Engineer: The target is the FAD assembly factor SdhE from Alphaproteobacteria: MTDDLTVMRKKLLFRAEHRGFKEADIVIGGFVRSRLEVLDREGLDALELLLSAPDQELYAWIMEREAVPAERDASLIADIRRFVAAGGAKQL

The starting design is an antibody Fv: VH: EVQLQQSGAELVKPGASVKLSCKASGYTFTSYEMHWVKQRPGQGLEWIGLIYPQSGGAYYNEKFKTRATLTVDKSSSTAYMQLSSLTSEDSAVYYCARPNLVRGGHGMDVWGTGTTVTVSS VL: QIVLTQSPALMAASPGEKVTITCSVSSSIYNFSLHWYQQKSETSPKPWIYGTSNLASGVPIRFSGSGSGTSYSLTISSLEAEDAATYYCQQDWGTQFTFGGGTKLEIK

Predicted starting complex, target first:
């Protein structure tokens, strides 16, 4: 009926857009919305793991206020940093 | 089939500007960022920057930040790169490239046909 | 900025030989962020290996990639004439994308 990727994408978008403060909602939600339709299952799994981080930590990594922990996918955080630097979230 | 068709060769004078185009087809243009890459004759590849077609926002290699401008036209699915204050060091082939986002990694999975720019001294 | 150093810059090998090309990275990166391209004369680069070890579509199984941290390699188990090309590594771990200087592989 509904495939797993469609359900997973909807779940991830909701989590990304409801982070608990406005700046994180805009940045993380904007990035996820921009990538959601083109990520395969492995990309969605990586995104899900990243979104499991506490809001304050994730936002601090994105804003380069704290180093990305070794166990985290810094490549995905670098993507978000570039998205923010380019003003991608402004159009949400 | 995903294709990136680039504009034809340019012969320009030092100090001038050039605007290169990259027309995308076969995919949703606004769903992928577009990268630009420089390759001087007999030399390697150098990343110039990227643009997000949905927003028009761009992010640049520090080296090109003051001379390169990336733009898009969403209605024609076309990305542009303008490079100003040209010198002989800018004589190169310029590629547009689309990332591979299928696995969440970003290797460039589609490359444009390339545009040769020659800056005559 | 993350610097990628490829070795050797130029090499030649005979058909059937095992070939290994290396990419040394100036600081540790995540292996999913290391990619390889093949470029033949007068053509655009082609995606070859992504995320260290995944072959792009149409790449022969004689190619493989491996590595972690600061050391990565592309290996051809048994060289064929069509493999003559320049190979580039590339990283997208940092906010700035960088490429290796390339390894030109010639057939003896």
């Amino acid at each position: 009926m509904t495939d797993d990727l469609t359900v997973m994408r909807k779940k991830l978008l909701f989590r990304a857009e409801h982070r608990g403060f406005k700046e994180a909602d805009i940045v993380i939600g904007g990035f996820v919305r921009s990538r959601l339709e083109v990520l395969d299952r492995e990309g969605l799994d990586a995104l899900e793991l990243l979104l499991s981080a506490p809001d304050q930590e994730l936002y601090a990594w994105i804003m380069e206020r704290e180093a990305v922990p070794a166990e985290r996918d810094a490549s995905l955080i670098a993507d978000i940093r570039r998205f923010v630097a380019a003003g991608g979230a402004k159009q949400l | 089939e995903v294709q990136l068709q680039q504009s034809g060769a340019e012969l320009v004078k030092p100090g001038a500007s050039v605007k290169l185009s990259c027309k995308a087809s076969g995919y949703t243009f606004t769903s992928y960022e577009m990268h630009w890459v420089k390759q001087r004759p007999g030399q390697g590849l150098e990343w110039i920057g990227l643009i997000y077609p949905q927003s028009g926002g761009a992010y640049y290699n520090e080296k090109f930040k003051t001379r390169a401008t990336l733009t898009v036209d969403k209605s024609s699915s076309t990305a542009y790169m303008q490079l100003s204050s040209l010198t002989s060091e800018d004589s190169a082939v310029y590629y547009c490239a689309r990332p591979n986002l299928v696995r969440g990694g970003h290797g460039m999975d589609v490359w444009g046909t390339g545009t040769t720019v020659t800056v005559s001294s | 900025q993350i610097v990628l150093t490829q070795s050797p810059a130029l090499m030649a090998a005979s058909p059937g030989e095992k070939v290994t090309i290396t990419c040394s990275v100036s600081s540790s990166i995540y292996n999913f962020s290391l990619h390889w391209y093949q470029q033949k004369s007068e053509t655009s680069p082609k995606p070859w290996i992504y995320g260290t070890s995944n072959l792009a579509s149409g790449v022969p199984i004689r190619f493989s990639g491996s590595g972690s941290g600061t050391s990565y390699s592309l290996t051809i188990s048994s060289l064929e004439a069509e493999d003559a090309a320049t190979y580039y590594c590339q990283q997208d771990w940092g906010t700035q994308f960088t490429f290796g200087g390339g390894t030109k592989l010639e057939i003896k």

How does it sit?

Analyst: It lies across two helical stretches of the target. HC E33 forms a salt bridge with target R35, while the third heavy-chain loop reaches target D40, E42 and D79. The second heavy-chain loop and third light-chain loop cover the helix around target R82.

HC and LC mark the antibody's heavy and light chains, each numbered sequentially; residues without either label are the target's. Every structure and change in binding here is computed, not measured.

Engineer: The first trial is HC L50D+LC F97Q. The leucine grazes R82, and the phenylalanine packs against it. Is the target predicted to be bound less tightly?

Analyst: Yes, far less tightly, and no reliable pose emerges. Aspartate might seem a natural partner for arginine, but putting polar groups in two hydrophobic positions may cost more than any pairing returns. The starting design stays.

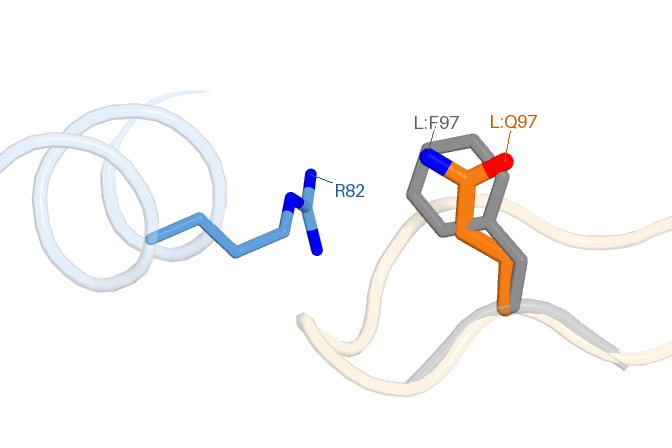
LC F97Q is overlaid on the earlier pose beside target R82, with the old side chain gray, the new one orange and the target blue. Dashes in these pictures mark polar contacts in a single prediction; the description keeps to bonds found in a majority of the models.

Engineer: Next is HC L50Y+LC D92S. The leucine skims R82, and the aspartate skims A78 and R82. What does this do to predicted affinity?

Analyst: It raises it, so this becomes the running best. HC Y50 hydrogen-bonds to the R82 backbone and packs against R82 and A86, while LC S92 remains peripheral. HC E33 gains a salt bridge with R82, though some contacts elsewhere go. The tyrosine's reach is a plausible reason, but neither replacement is isolated.

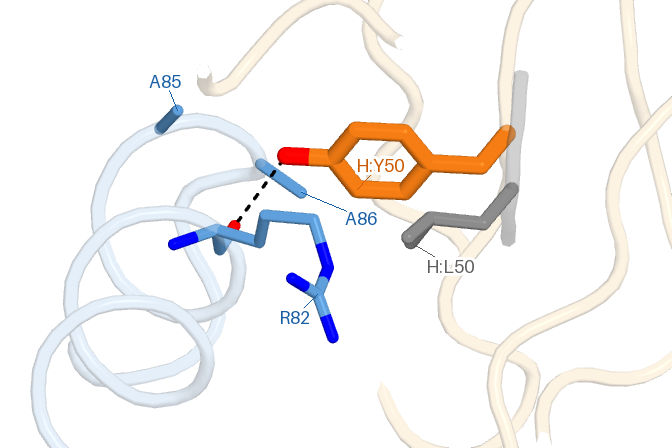
HC L50Y is shown with target R82, A85 and A86.

Engineer: In HC Y50L+HC G104E, the tyrosine holds R82 and A86, and the glycine lies lightly against L39, S75, L76 and D79. Would this variant be predicted to bind better or worse than the running best?

Analyst: Far worse, with no dependable pose. The starting design docks with leucine at HC 50, so I suspect the glutamate adds trouble, bringing bulk and negative charge close to D79.

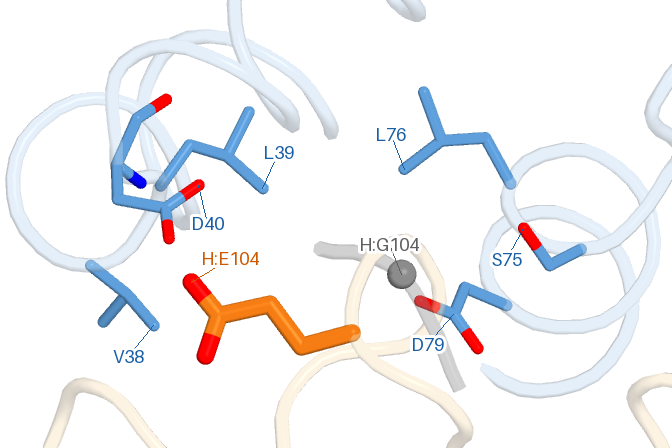
HC G104E is overlaid on the earlier pose among target L39, S75, L76 and D79.

Engineer: HC Y59 packs against A85. Choose one label for the predicted effect of HC Y59H: beneficial, detrimental or neutral.

Analyst: Beneficial, and it is carried forward. The histidine packs against both A85 and A86. Its smaller ring probably fits more closely over these short side chains.

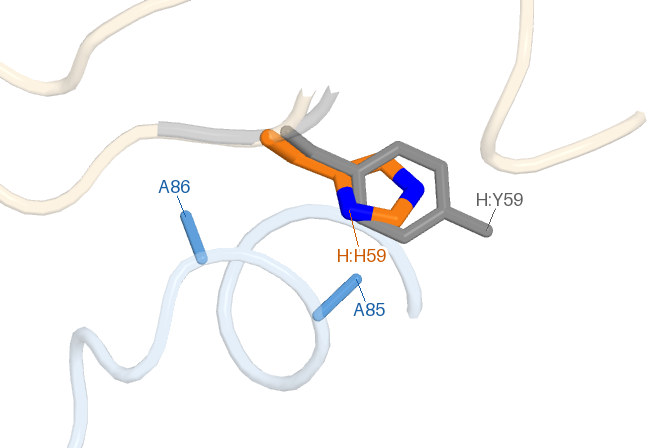
HC Y59H is shown with target A85 and A86.

Engineer: Now HC E33N+HC H59Y. The glutamate forms salt bridges with R35 and R82, and the histidine covers A85 and A86. What's the predicted effect on binding?

Analyst: Negative, strongly, and the model finds no trustworthy pose. This variant is the previous running best with only HC E33N added, which points to the asparagine. Being shorter and uncharged, it presumably cannot tie the two arginines together.

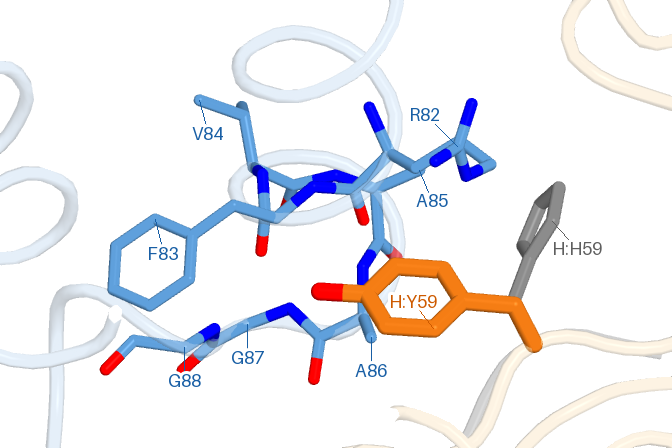
HC H59Y is overlaid on the earlier pose near target R82, A85 and A86.

Engineer: HC G57 only brushes A86. Is the target predicted to be bound less tightly after HC G57D?

Analyst: Yes, much less tightly, with no convincing pose. That faint contact does not explain it. Aspartate may sit badly beside the helix end, or the loop may prefer glycine's flexibility.

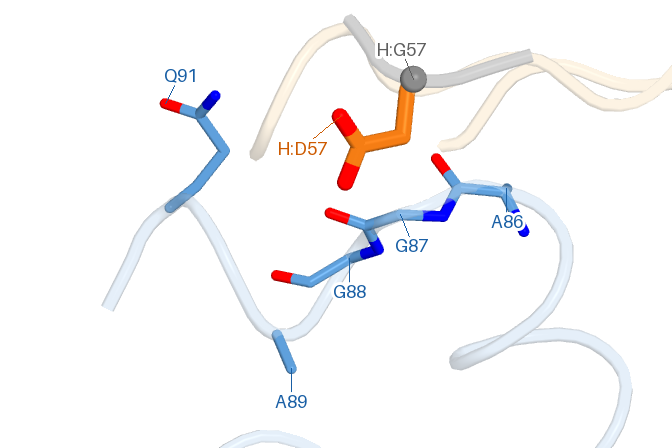
HC G57D is overlaid on the earlier pose near target A86, G87 and G88.

Engineer: Take HC S31F+HC G57Q. The serine grazes S34, R35 and V38, and the glycine grazes A86. What happens to predicted affinity?

Analyst: It falls, so the running best stands. HC F31 packs against E37 and V38, while HC Q57 hardly meets A86 and G87. HC Y52 exchanges its backbone bond to F83 and packing on A86 for other contacts, and HC H59 also loses A86. That looser hold on the helix may outweigh the new packing.

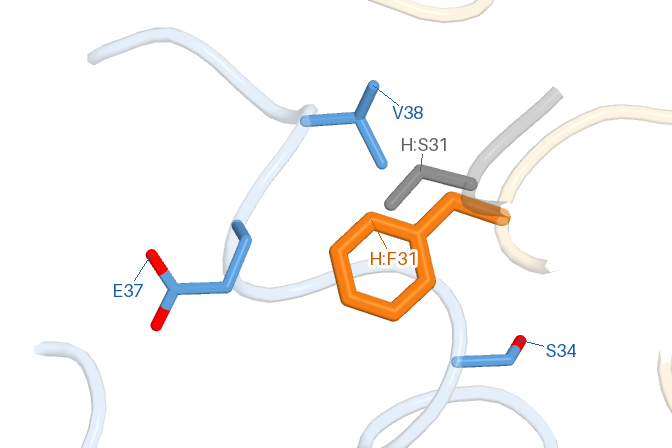
HC S31F is shown with target S34, E37 and V38.

Engineer: HC S31L+LC F97I replaces that same lightly engaged serine, plus the phenylalanine resting on R82. Is the prediction better or worse than the running best?

Analyst: Neither; about the same, and it is not kept. HC L31 packs against V38, LC I97 only skims R82, and HC Y50 loses A86. Small gains and losses may cancel.

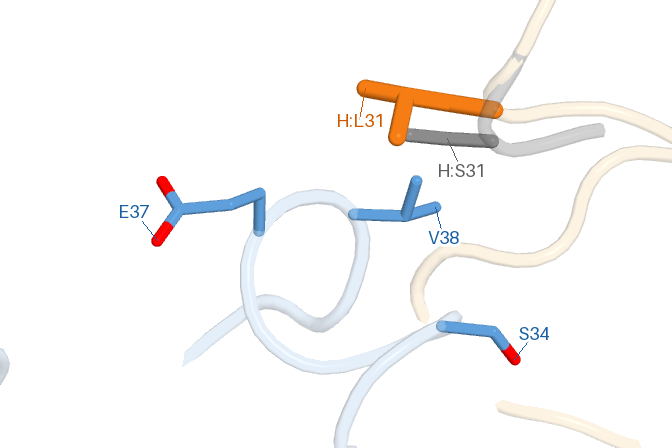
HC S31L is shown with target S34, E37 and V38.

Engineer: Consider HC Y52L+LC F97P. The tyrosine packs against R82, F83 and A86, and hydrogen-bonds to R35 and the F83 backbone. The phenylalanine leans on R82. Is this predicted to be beneficial, detrimental or neutral?

Analyst: Beneficial, making it the running best. HC L52 keeps the packing on F83 and A86 without those hydrogen bonds, and LC P97 scarcely reaches R82. LC S92 gains a backbone hydrogen bond to R82, and LC W93 gains packing on R81. Smaller side chains may let the light-chain loop settle closer, though the credit cannot be divided.

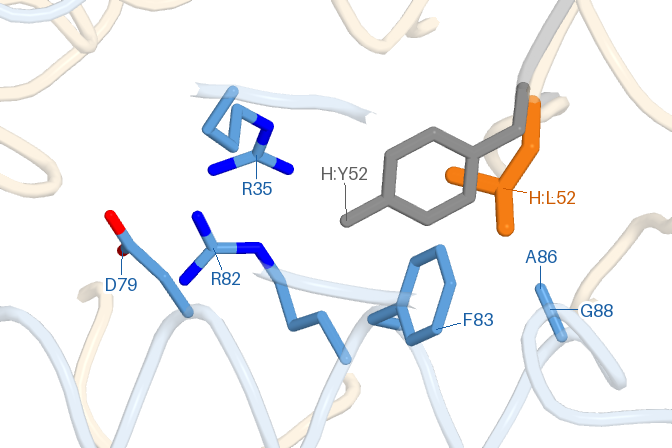
HC Y52L is shown with target R35, R82, F83 and A86.

Engineer: HC E33 still pairs with R35 and R82. What's the predicted effect of HC E33Y on binding?

Analyst: Negative, by a wide margin, and no credible pose remains. Tyrosine can stack against arginine, but it supplies no negative charge, which these two seem to need.

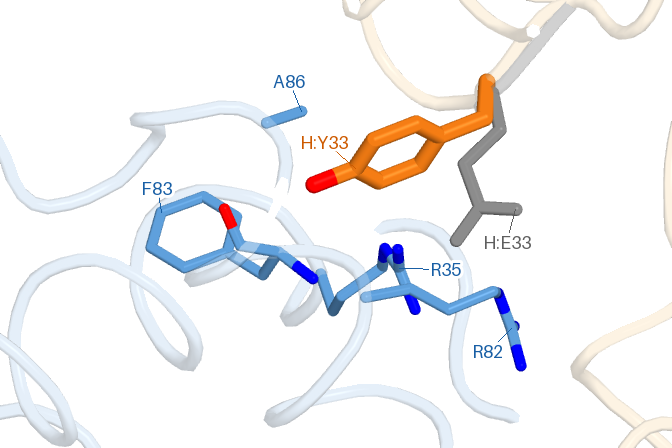
HC E33Y is overlaid on the earlier pose near target R35 and R82.

Engineer: In HC L52I+LC S92K, the leucine packs against F83 and A86, and the serine's backbone bonds to R82. Is the target expected to be bound less tightly?

Analyst: Yes, far less tightly, and the pose is uncertain. Lysine would bring positive charge near R82, and isoleucine branches closer to the backbone than leucine. Either could spoil the fit.

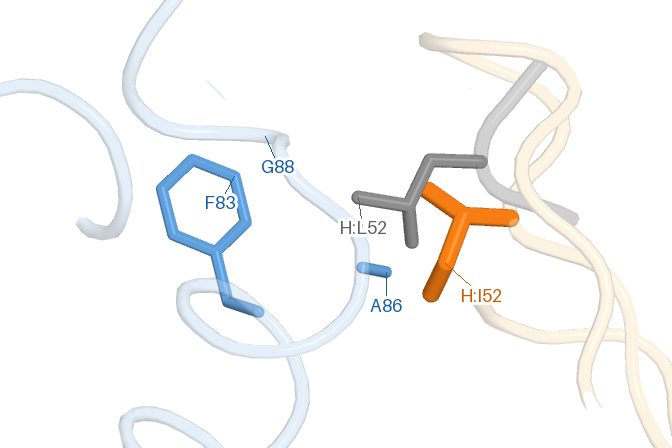
HC L52I is shown with target F83, A86 and G88.

Engineer: What does HC E33V, replacing the glutamate between R35 and R82, do to predicted affinity?

Analyst: It reduces it sharply, leaving no reliable pose. Polar, aromatic and small hydrophobic replacements all fare alike here, which suggests that the charge is what matters.

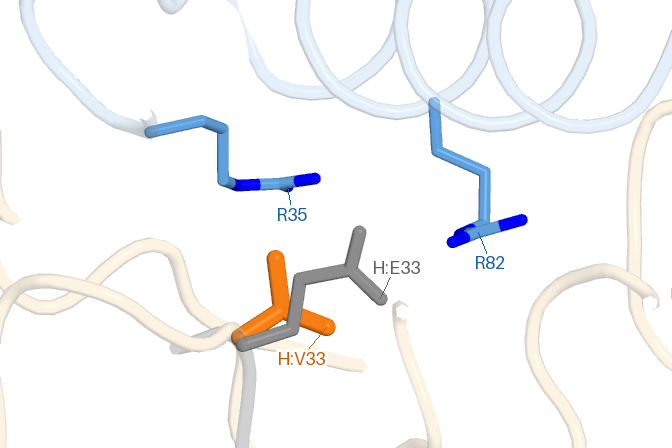
HC E33V is overlaid on the earlier pose near target R35 and R82.

Engineer: Next comes HC S55T+HC H59W. The serine has no lasting target contact, and the histidine covers A85 and A86. Would predicted binding be better or worse than the running best?

Analyst: Far worse. HC T55 stays unengaged and HC W59 still covers both alanines, but distant contacts change. HC R103 gains D73 and S75, while hydrogen bonds from HC V102 to D40, HC G105 to D79 and LC Y30 to A74 disappear. The bulky tryptophan may tilt the antibody, though it is not isolated.

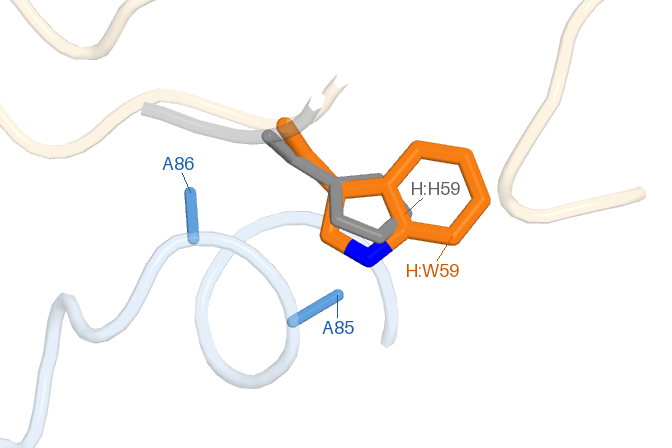
HC H59W is shown with target A85 and A86.

Engineer: Then LC Y30D+LC W93E. The tyrosine lies over D73, A74 and S75, hydrogen-bonding to D73 and the A74 backbone. The tryptophan packs against A74, A78 and R81. Which label fits the prediction: beneficial, detrimental or neutral?

Analyst: Detrimental, severely. The packing of both residues shrinks to A74. LC D30 keeps the backbone bond but puts its charge near D73. Repulsion and lost aromatic surface probably both contribute.

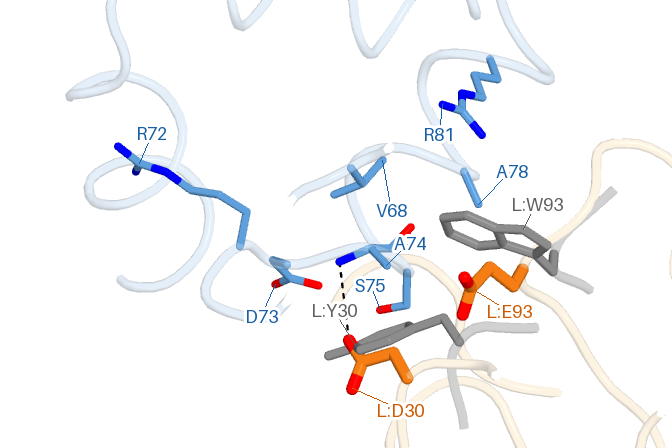
LC Y30D+LC W93E is shown with target D73, A74, S75, A78 and R81.

Engineer: In HC Y50L+HC G57Q, the tyrosine holds R82 and A86, and the glycine brushes A86. What's the predicted effect on binding?

Analyst: Negative, heavily so. The antibody shifts: HC L50 now meets R65, HC Q57 reaches E66 and the A67 backbone, and LC Y30 loses its hold on D73 and A74. Removing the tyrosine while enlarging the glycine may unseat the original pose.

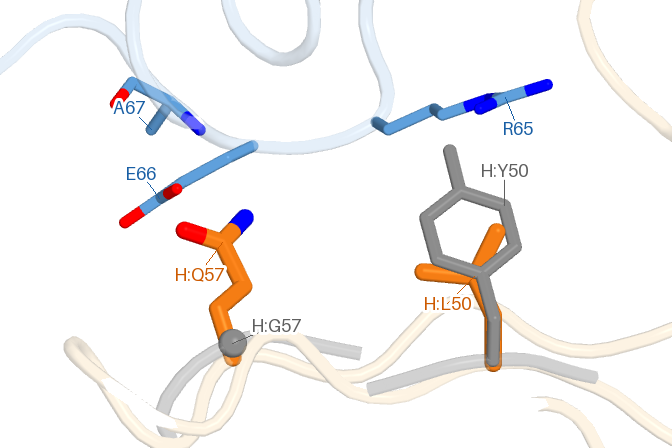
HC Y50L+HC G57Q is shown near target R65, E66 and A67, with the old binder overlaid on the new pose.

Engineer: Which design comes out best overall?

Analyst: The one carrying HC L50Y+HC Y52L+HC Y59H+LC D92S+LC F97P. It is predicted to bind far better than the start, with a confidently modelled interface. Its sequence is: VH: EVQLQQSGAELVKPGASVKLSCKASGYTFTSYEMHWVKQRPGQGLEWIGYILPQSGGAHYNEKFKTRATLTVDKSSSTAYMQLSSLTSEDSAVYYCARPNLVRGGHGMDVWGTGTTVTVSS VL: QIVLTQSPALMAASPGEKVTITCSVSSSIYNFSLHWYQQKSETSPKPWIYGTSNLASGVPIRFSGSGSGTSYSLTISSLEAEDAATYYCQQSWGTQPTFGGGTKLEIK

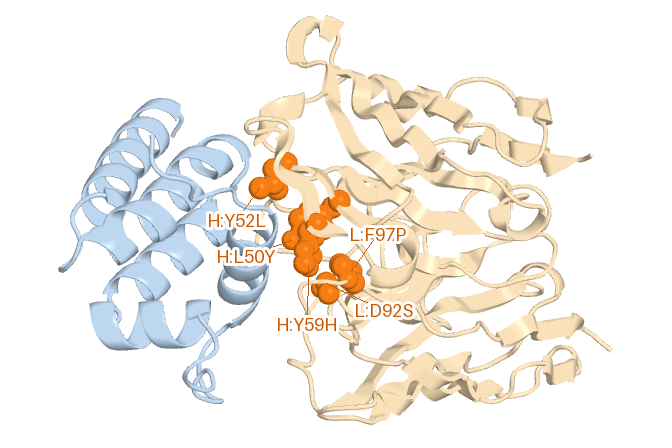
The final complex shows the target in pale blue, the binder in pale orange and the changed side chains as orange spheres.

Engineer: So what does this target want from a binder?

Analyst: Above all, the predictions favor glutamate at HC 33, bridging R35 and R82. Around R82, F83, A85 and A86, they favor tyrosine at HC 50, leucine at HC 52 and a compact histidine at HC 59. The aromatics LC Y30 and LC W93 cover the stretch from D73 to R81, with small residues favored at LC 92 and LC 97. HC R103 pairs with E42, while the backbones of HC V102 and HC G105 hold D40 and D79.

The predictions argue against neutralizing HC E33 or replacing HC G57. More tentatively, since these come from paired replacements, they disfavor acids near D73 or D79, lysine near R82 and extra bulk at HC 59.